Biochemist: The target is a dinitrogenase iron-molybdenum cofactor biosynthesis domain-containing protein from Desulfuromonas: MKLCFPITDNRGLDSQTFSHFGVAPKLLVVDTQTRDVEEVLVHPPEESGSLDKVLSTLNRVKPDALAITGIGQGALDRVRQQGFIVYRAEKTIAATLARLDQQQLEQWPDTTVCTGLDDATLEELSRATGLEITIDKSC

The starting minibinder is: SSYMPEKYKKQFLEQARKLLKKLKKRGSKKGVKNLKKVIKKIKNNEMDLYEVVEELYGFVMKLKQ

Predicted starting complex, target first:
């Protein structure tokens, strides 16, 4: 199976799954049988990420499935409409593959109610703009 | 839920306008055009809260270069 992960820094199977699928700069495509990896650039560093760029890249590469740690409802619907299976990833690719080998890798539910809006992301946005962010994150 | 409550909409439009100013200062014409599209989507309720945060964070990543 060709299993695709969003990444920012390619460390092979030790790569961390990037928590913001819709703006990922790179994908790592893993052949789960051979453990071969292929790095795919979504956008060059001088560009900003977007969901359209990620989806365009997926349609070119045509993996069997995605493994992600966070996704919005709109993005999930679009990815599934394009025929991709969506798994819940662990923090690292290696950990995700370990769960797959044990037949314990779960698919994303039909709706995403725990989106993974993390405090670090909100803090970085707030720091970049100089404006505080106050939201109620429920999970 | 996944929709953008009105009180957060104003907050994130202010965030977006600050990022727009930074992109203009850098001369990033493509970045400015793309962020204006995001601002329009936020105003038109075309994005949920997760999508807004994620897309704005994408511009933060670009500005950190």
């Amino acid at each position: 199976m060709k299993l695709c992960f969003p990444i920012t820094d390619n460390r092979g199977l030790d790569s961390q799954t990037f928590s913001h699928f819709g703006v990922a700069p790179k994908l790592l495509v893993v052949d789960t049988q051979t453990r071969d990896v292929e790095e795919v650039l979504v956008h060059p560093p001088e560009e900003s990420g977007s969901l359209d760029k990620v989806l365009s890249t997926l349609n070119r590469v045509k993996p069997d499935a995605l493994a992600i740690t966070g996704i919005g409802q709109g993005a999930l619907d679009r990815v599934r409409q394009q025929g991709f299976i969506v798994y819940r990833a662990e923090k690292t690719i290696a950990a995700t593959l370990a769960r797959l080998d044990q037949q314990q890798l779960e698919q994303w539910p039909d709706t995403t109610v725990c989106t993974g809006l993390d405090d670090a992301t909100l803090e970085e946005l707030s720091r970049a703009t100089g404006l505080e962010i106050t939201i109620d994150k429920s999970c | 839920s996944s929709y953008m409550p009105e009180k957060y909409k104003k907050q994130f439009l202010e965030q977006a306008r600050k990022l727009l100013k930074k992109l203009k200062k850098r001369g990033s014409k493509k970045g400015v055009k793309n962020l204006k599209k995001v601002i329009k989507k936020i105003k038109n309720n075309e994005m949920d809260l997760y999508e807004v945060v994620e897309e704005l964070y994408g511009f933060v990543m670009k500005l950190k270069q």

Structural biologist: Every structure and binding outcome we discuss is a computed prediction, with no assay behind it.

Biochemist: The first trial pairs E54H with K62H. Binder Glu54 touches target His20, Gly22 and Val23 and hydrogen-bonds to the Phe21 and Gly22 backbone. Binder Lys62 bonds to the target's Glu46 backbone and touches Ser48. Where does this variant stand against the reference, our best design so far?

Structural biologist: Behind it in predicted binding. His54 bonds to target His20 but loses both backbone bonds, while His62 keeps its bond and adds one to target Ser48. The loss at 54 seems the likelier cause, though neither mutation is tested alone.

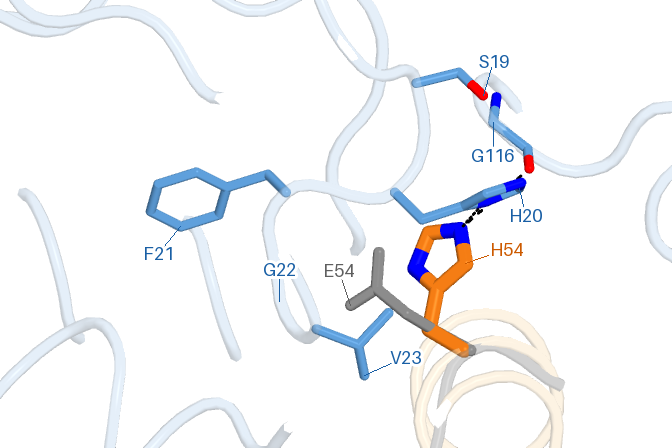
E54H beside target Ser19 to Val23, with the old side chain gray, the new one orange and target residues blue. Dashes in these pictures mark polar contacts in a single prediction; the description keeps to bonds found in a majority of the models.

Biochemist: Binder Lys64 forms a salt bridge with target Glu124. Would you expect K64Y to help the binder engage?

Structural biologist: No, it should hinder engagement. Tyrosine rests against target Ala128, which probably cannot make up for the lost charge pair.

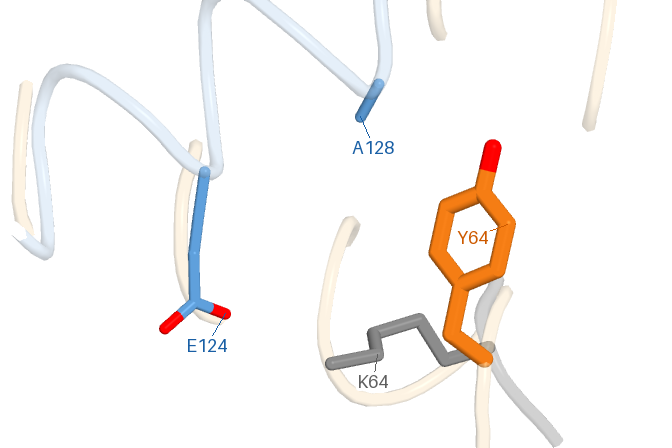
K64Y with target Glu124 and Ala128.

Biochemist: Binder Gly58 only grazes target Val23 and Ser48. Suppose I claim that G58S makes a better binder. Do you agree?

Structural biologist: I disagree; it is predicted to be about equal. Serine meets both residues and bonds to the target's Gly49 backbone. Other contacts disappear, including binder Met61 with target Phe18, so gains and losses may cancel.

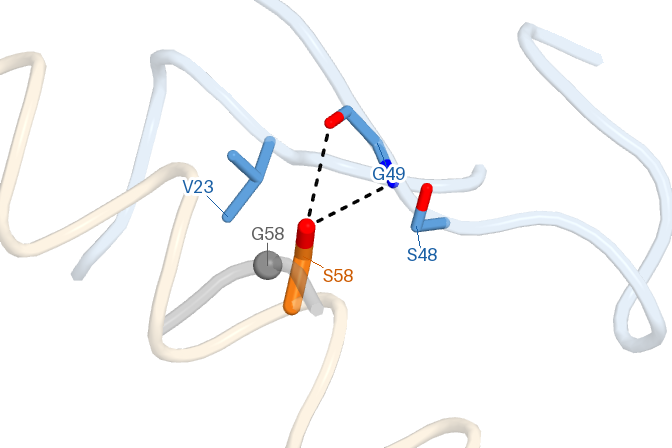
G58S with target Val23, Ser48 and Gly49.

Biochemist: Binder Gln11 lies against target Ile133 and bonds to the Thr134 backbone. Where does Q11E place?

Structural biologist: Behind the reference, as modelled. Glutamate keeps the bond but loses the Ile133 contact. A negative charge may be unwelcome beside that hydrophobic side chain and the target's acidic Glu132.

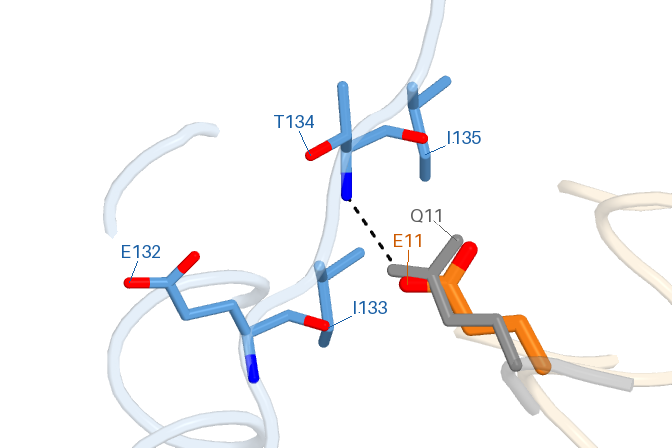
Q11E beside target Glu132 to Ile135.

Biochemist: Binder Tyr57 touches target Phe18, His20, Thr121 and Glu124, hydrogen-bonding to the last. Should Y57H help?

Structural biologist: No, it is predicted to hinder binding severely. The variant cannot be placed reliably on the target, so its contacts are unknown. Histidine may be too short to span this site as tyrosine does.

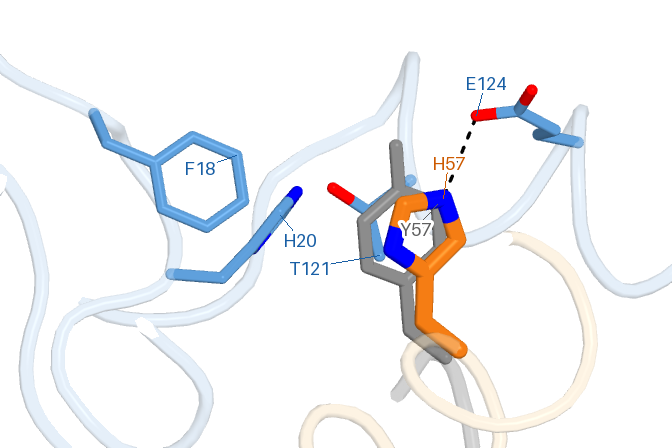
Y57H with target Phe18, His20, Thr121 and Glu124.

Biochemist: Asp48, in a binder loop, brushes target Gln73 and Gly74. My claim is that D48Y improves binding. Agree or disagree?

Structural biologist: Disagree; computed binding is far worse. Tyr48 finds no stable partner. Binder Tyr50 shifts its packing from target Ile71 toward Leu51, Gly74 and Ala75, and binder Phe12 and Lys22 lose contacts too. The bulky ring may disturb how the whole binder sits.

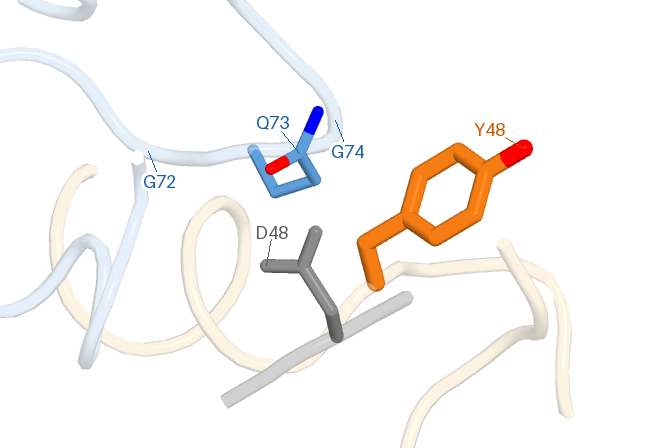
D48Y near target Gly72, Gln73 and Gly74.

Biochemist: Binder Phe59 leans on target Ser48, while binder Gln65 touches target Pro45 and bonds to its backbone. How does F59S with Q65I compare?

Structural biologist: It falls far behind the reference in the predictions. Ser59 makes no lasting contact, Ile65 touches Pro45 without the bond, and binder Lys62 leaves Ser48. Losing the aromatic ring, the polar group or both could loosen the hold on this target loop.

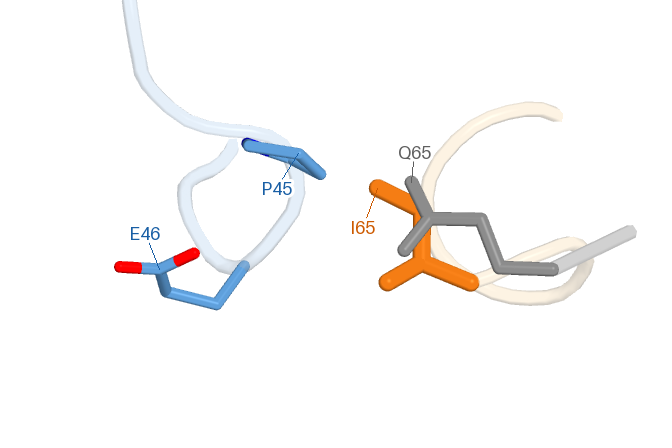
Q65I with target Pro45 and Glu46.

Biochemist: Binder Gln11 meets target Ile133 and Thr134, and binder Glu55 bonds to the target's Leu51 backbone. Would Q11M with E55D help?

Structural biologist: No, I expect weaker engagement. Met11 keeps the Ile133 contact but loses the Thr134 bond. The shorter Asp55 loses its bond too and merely skims target Val23. Either loss could be responsible.

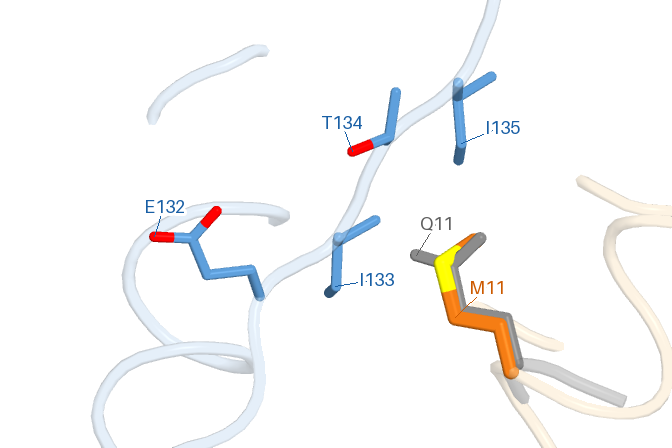
Q11M beside target Glu132 to Ile135.

Biochemist: Binder Lys18 touches target Thr129 and Leu131, while binder Asn34 has no regular target partner. Would you agree that K18Q with N34H binds better?

Structural biologist: I agree, it is predicted to bind better, and it becomes the reference. Gln18 keeps both contacts, while His34 reaches target Ser48 and hydrogen-bonds to it. That added attachment is a plausible reason, but the pairing prevents crediting either mutation alone.

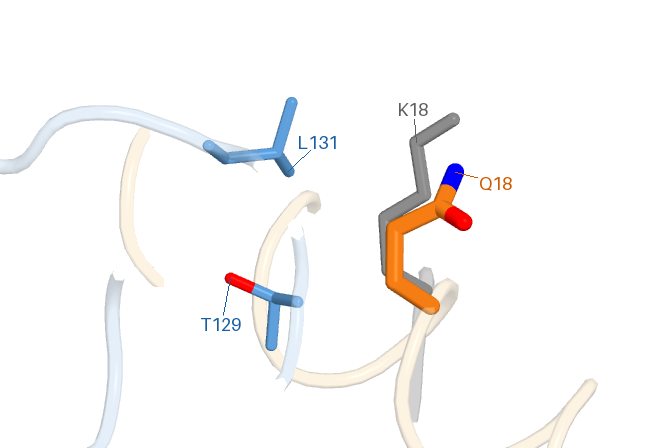
K18Q with target Thr129 and Leu131.

Biochemist: Binder Glu14 hardly reaches target Leu131. Where does E14L stand against the new reference?

Structural biologist: Behind it, by prediction. Leucine makes no more of Leu131 than glutamate does, and binder Gln11 loses some contact with target Thr134. The contacts explain little here.

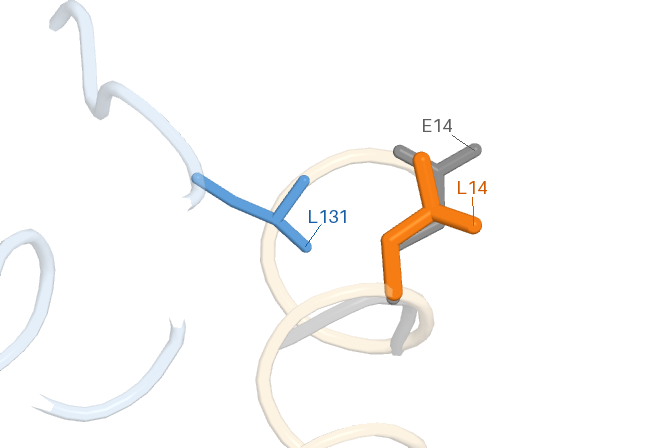
E14L near target Leu131.

Biochemist: Binder Glu51 grazes target Leu51, and binder Tyr57 still lies against target His20, Thr121 and Glu124. Do you expect E51R with Y57K to help?

Structural biologist: No, modelled binding suffers greatly, and no dependable arrangement of the complex emerges. Lysine could in principle pair with Glu124, but it lacks tyrosine's broad ring. The Y57H trial points toward position 57, although Arg51 may contribute.

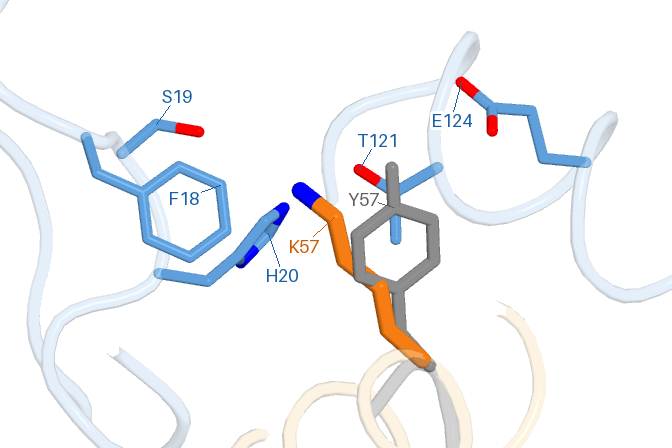
Y57K, overlaid on the earlier design's pose, with target Phe18, His20, Thr121 and Glu124.

Biochemist: E51I with E54H replaces that same binder Glu51, along with the glutamate bonded to the target's Phe21 and Gly22 backbone. Say I call this a better binder.

Structural biologist: I disagree; the prediction is much worse. Ile51 gains contact with target Leu51 and Gly74, but His54 retains only target His20, and binder Tyr50 loses its bond to target Ile71. Both His54 variants give up the Phe21 and Gly22 bonds, which suggests those matter.

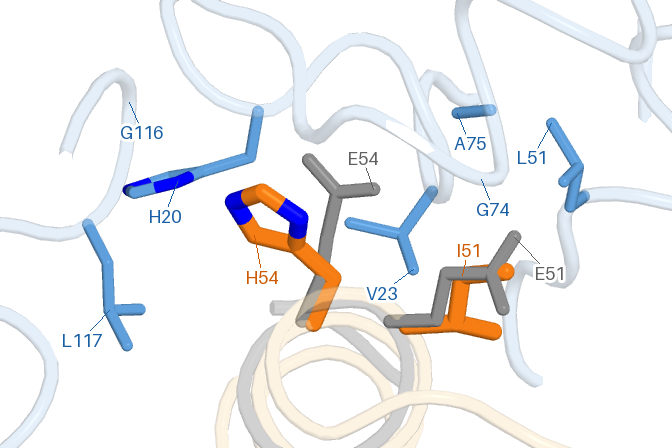
E54H and E51I with target His20, Val23, Leu51 and Gly74.

Biochemist: Binder Gln15 touches target Thr129, Leu131 and Ile133, bonding to Thr129 and the Leu131 backbone. Where does Q15A land?

Structural biologist: Ahead in predicted binding, so it is carried forward as the reference. Alanine scarcely reaches those residues, and Leu131 now meets binder Glu14 instead of Gln18. The contacts don't explain the gain. Perhaps glutamine's bonds fail to repay the cost of burying its polar amide in a largely hydrophobic patch.

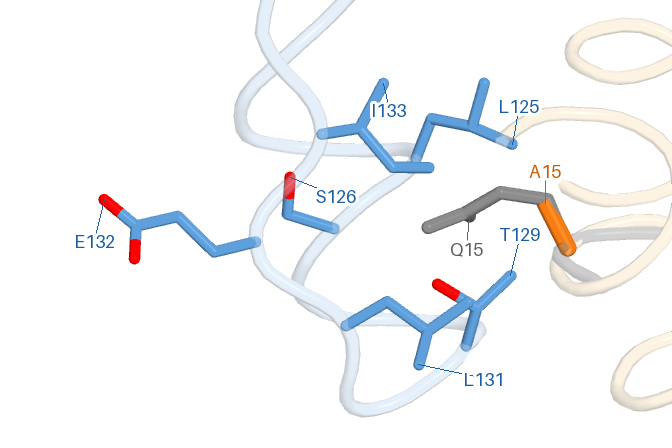
Q15A with target Leu125, Thr129, Leu131 and Ile133.

Biochemist: Binder Lys62 bonds to the target's Glu46 backbone and touches Ser48. Should K62V help?

Structural biologist: No, predicted engagement seems unaffected, and the reference stays. Valine lies along target Glu46, Glu47 and Ser48, and binder Tyr50 and Glu54 gain contacts. That may offset losing the bond and a salt bridge between binder Lys41 and target Asp52.

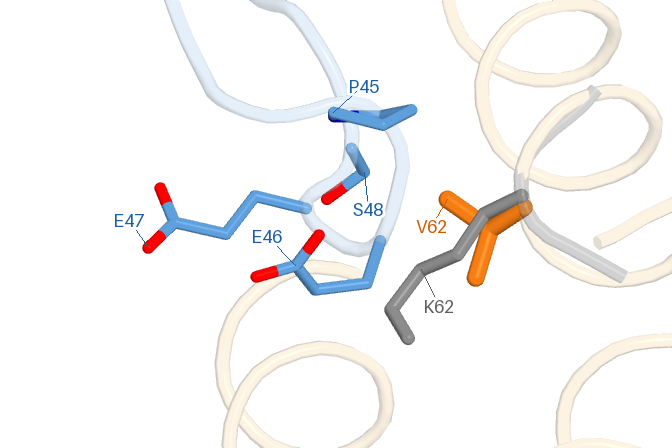
K62V beside target Pro45 to Ser48.

Biochemist: Binder Gln18 now touches only target Thr129. I propose that Q18A binds better. Agree or disagree?

Structural biologist: Disagree; it is computed to be about equal, so Gln18 remains. Alanine still reaches Thr129, suggesting that a long side chain adds little here.

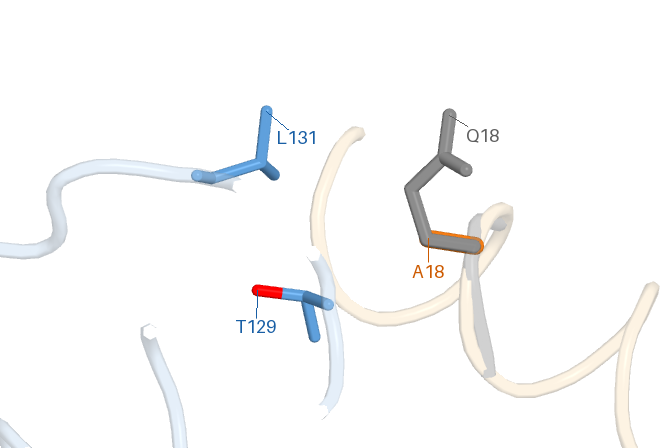
Q18A with target Thr129 and Leu131.

Biochemist: Binder Ala15 skims target Thr129, Leu131 and Ile133, while binder Glu54 touches target His20 and bonds to the Phe21 and Gly22 backbone. Where does A15L with E54Q stand?

Structural biologist: Far behind the reference, as predicted. Leu15 contacts all three neighbors, but binder Phe12 loses target Ile133. Gln54 bonds to His20 instead of the backbone. Crowding at 15, loss of the carboxylate at 54, or both could account for it.

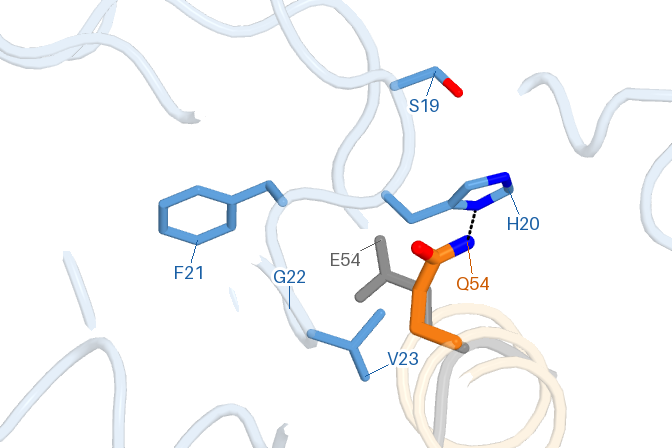
E54Q beside target Ser19 to Val23.

Biochemist: Binder Val53 nestles against target Leu117 and Leu122. Would you expect V53I to help?

Structural biologist: No, modelled engagement is about the same, so valine stays. Isoleucine keeps both leucines and also reaches target Ile135. The patch apparently accepts the extra carbon without rewarding it.

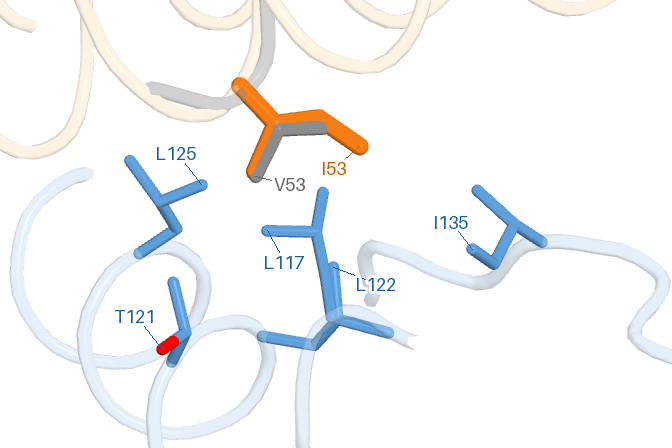
V53I with target Leu117, Leu122 and Ile135.

Biochemist: Which design is best overall?

Structural biologist: The one carrying Q15A, K18Q and N34H. It is predicted to bind better than the start, with a confidently modelled interface: SSYMPEKYKKQFLEAARQLLKKLKKRGSKKGVKHLKKVIKKIKNNEMDLYEVVEELYGFVMKLKQ

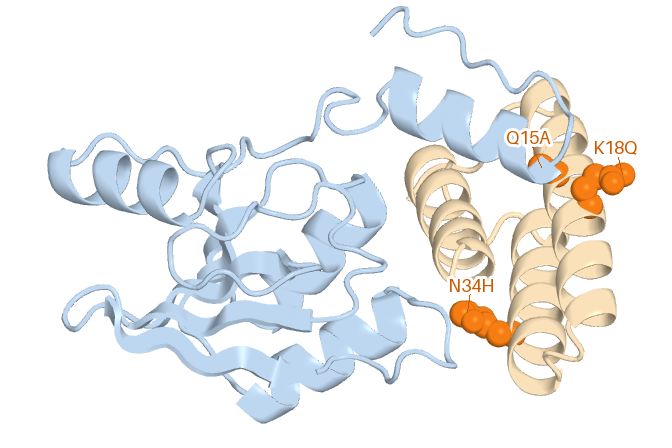
The final complex, with the target pale blue, the binder pale orange and the side chains from Q15A, K18Q and N34H as orange spheres.

Biochemist: What does this target want from a binder?

Structural biologist: The predictions favor an interface built around the binder's third helix. It has tyrosine at 57 to span target His20, Thr121 and Glu124, and lysine at 64 to pair with Glu124. Glutamate at 54 appears to suit the target's Phe21 and Gly22 backbone, though that evidence comes from paired mutations, as does the case for keeping binder Glu55, Phe59 and Gln65. Valine or isoleucine at 53 covers target Leu117 and Leu122. Binder Tyr50 lies along target Gly70 to Gly72, but no trial replaces it.

On the first helix, the predictions favor glutamine at 11, which both touches target Ile133 and bonds to Thr134, and a small alanine at 15. Histidine at 34 on the second helix, favored together with Gln18, adds a contact with target Ser48. Binder positions 18, 58 and 62 tolerate some variation.

The predictions argue against replacing binder Tyr57, breaking the Lys64 salt bridge, or putting tyrosine at 48, glutamate at 11 or leucine at 14. They also caution against judging by contacts alone, since Ser58 adds a hydrogen bond for no predicted gain, while Ala15 gives up bonds and comes out ahead.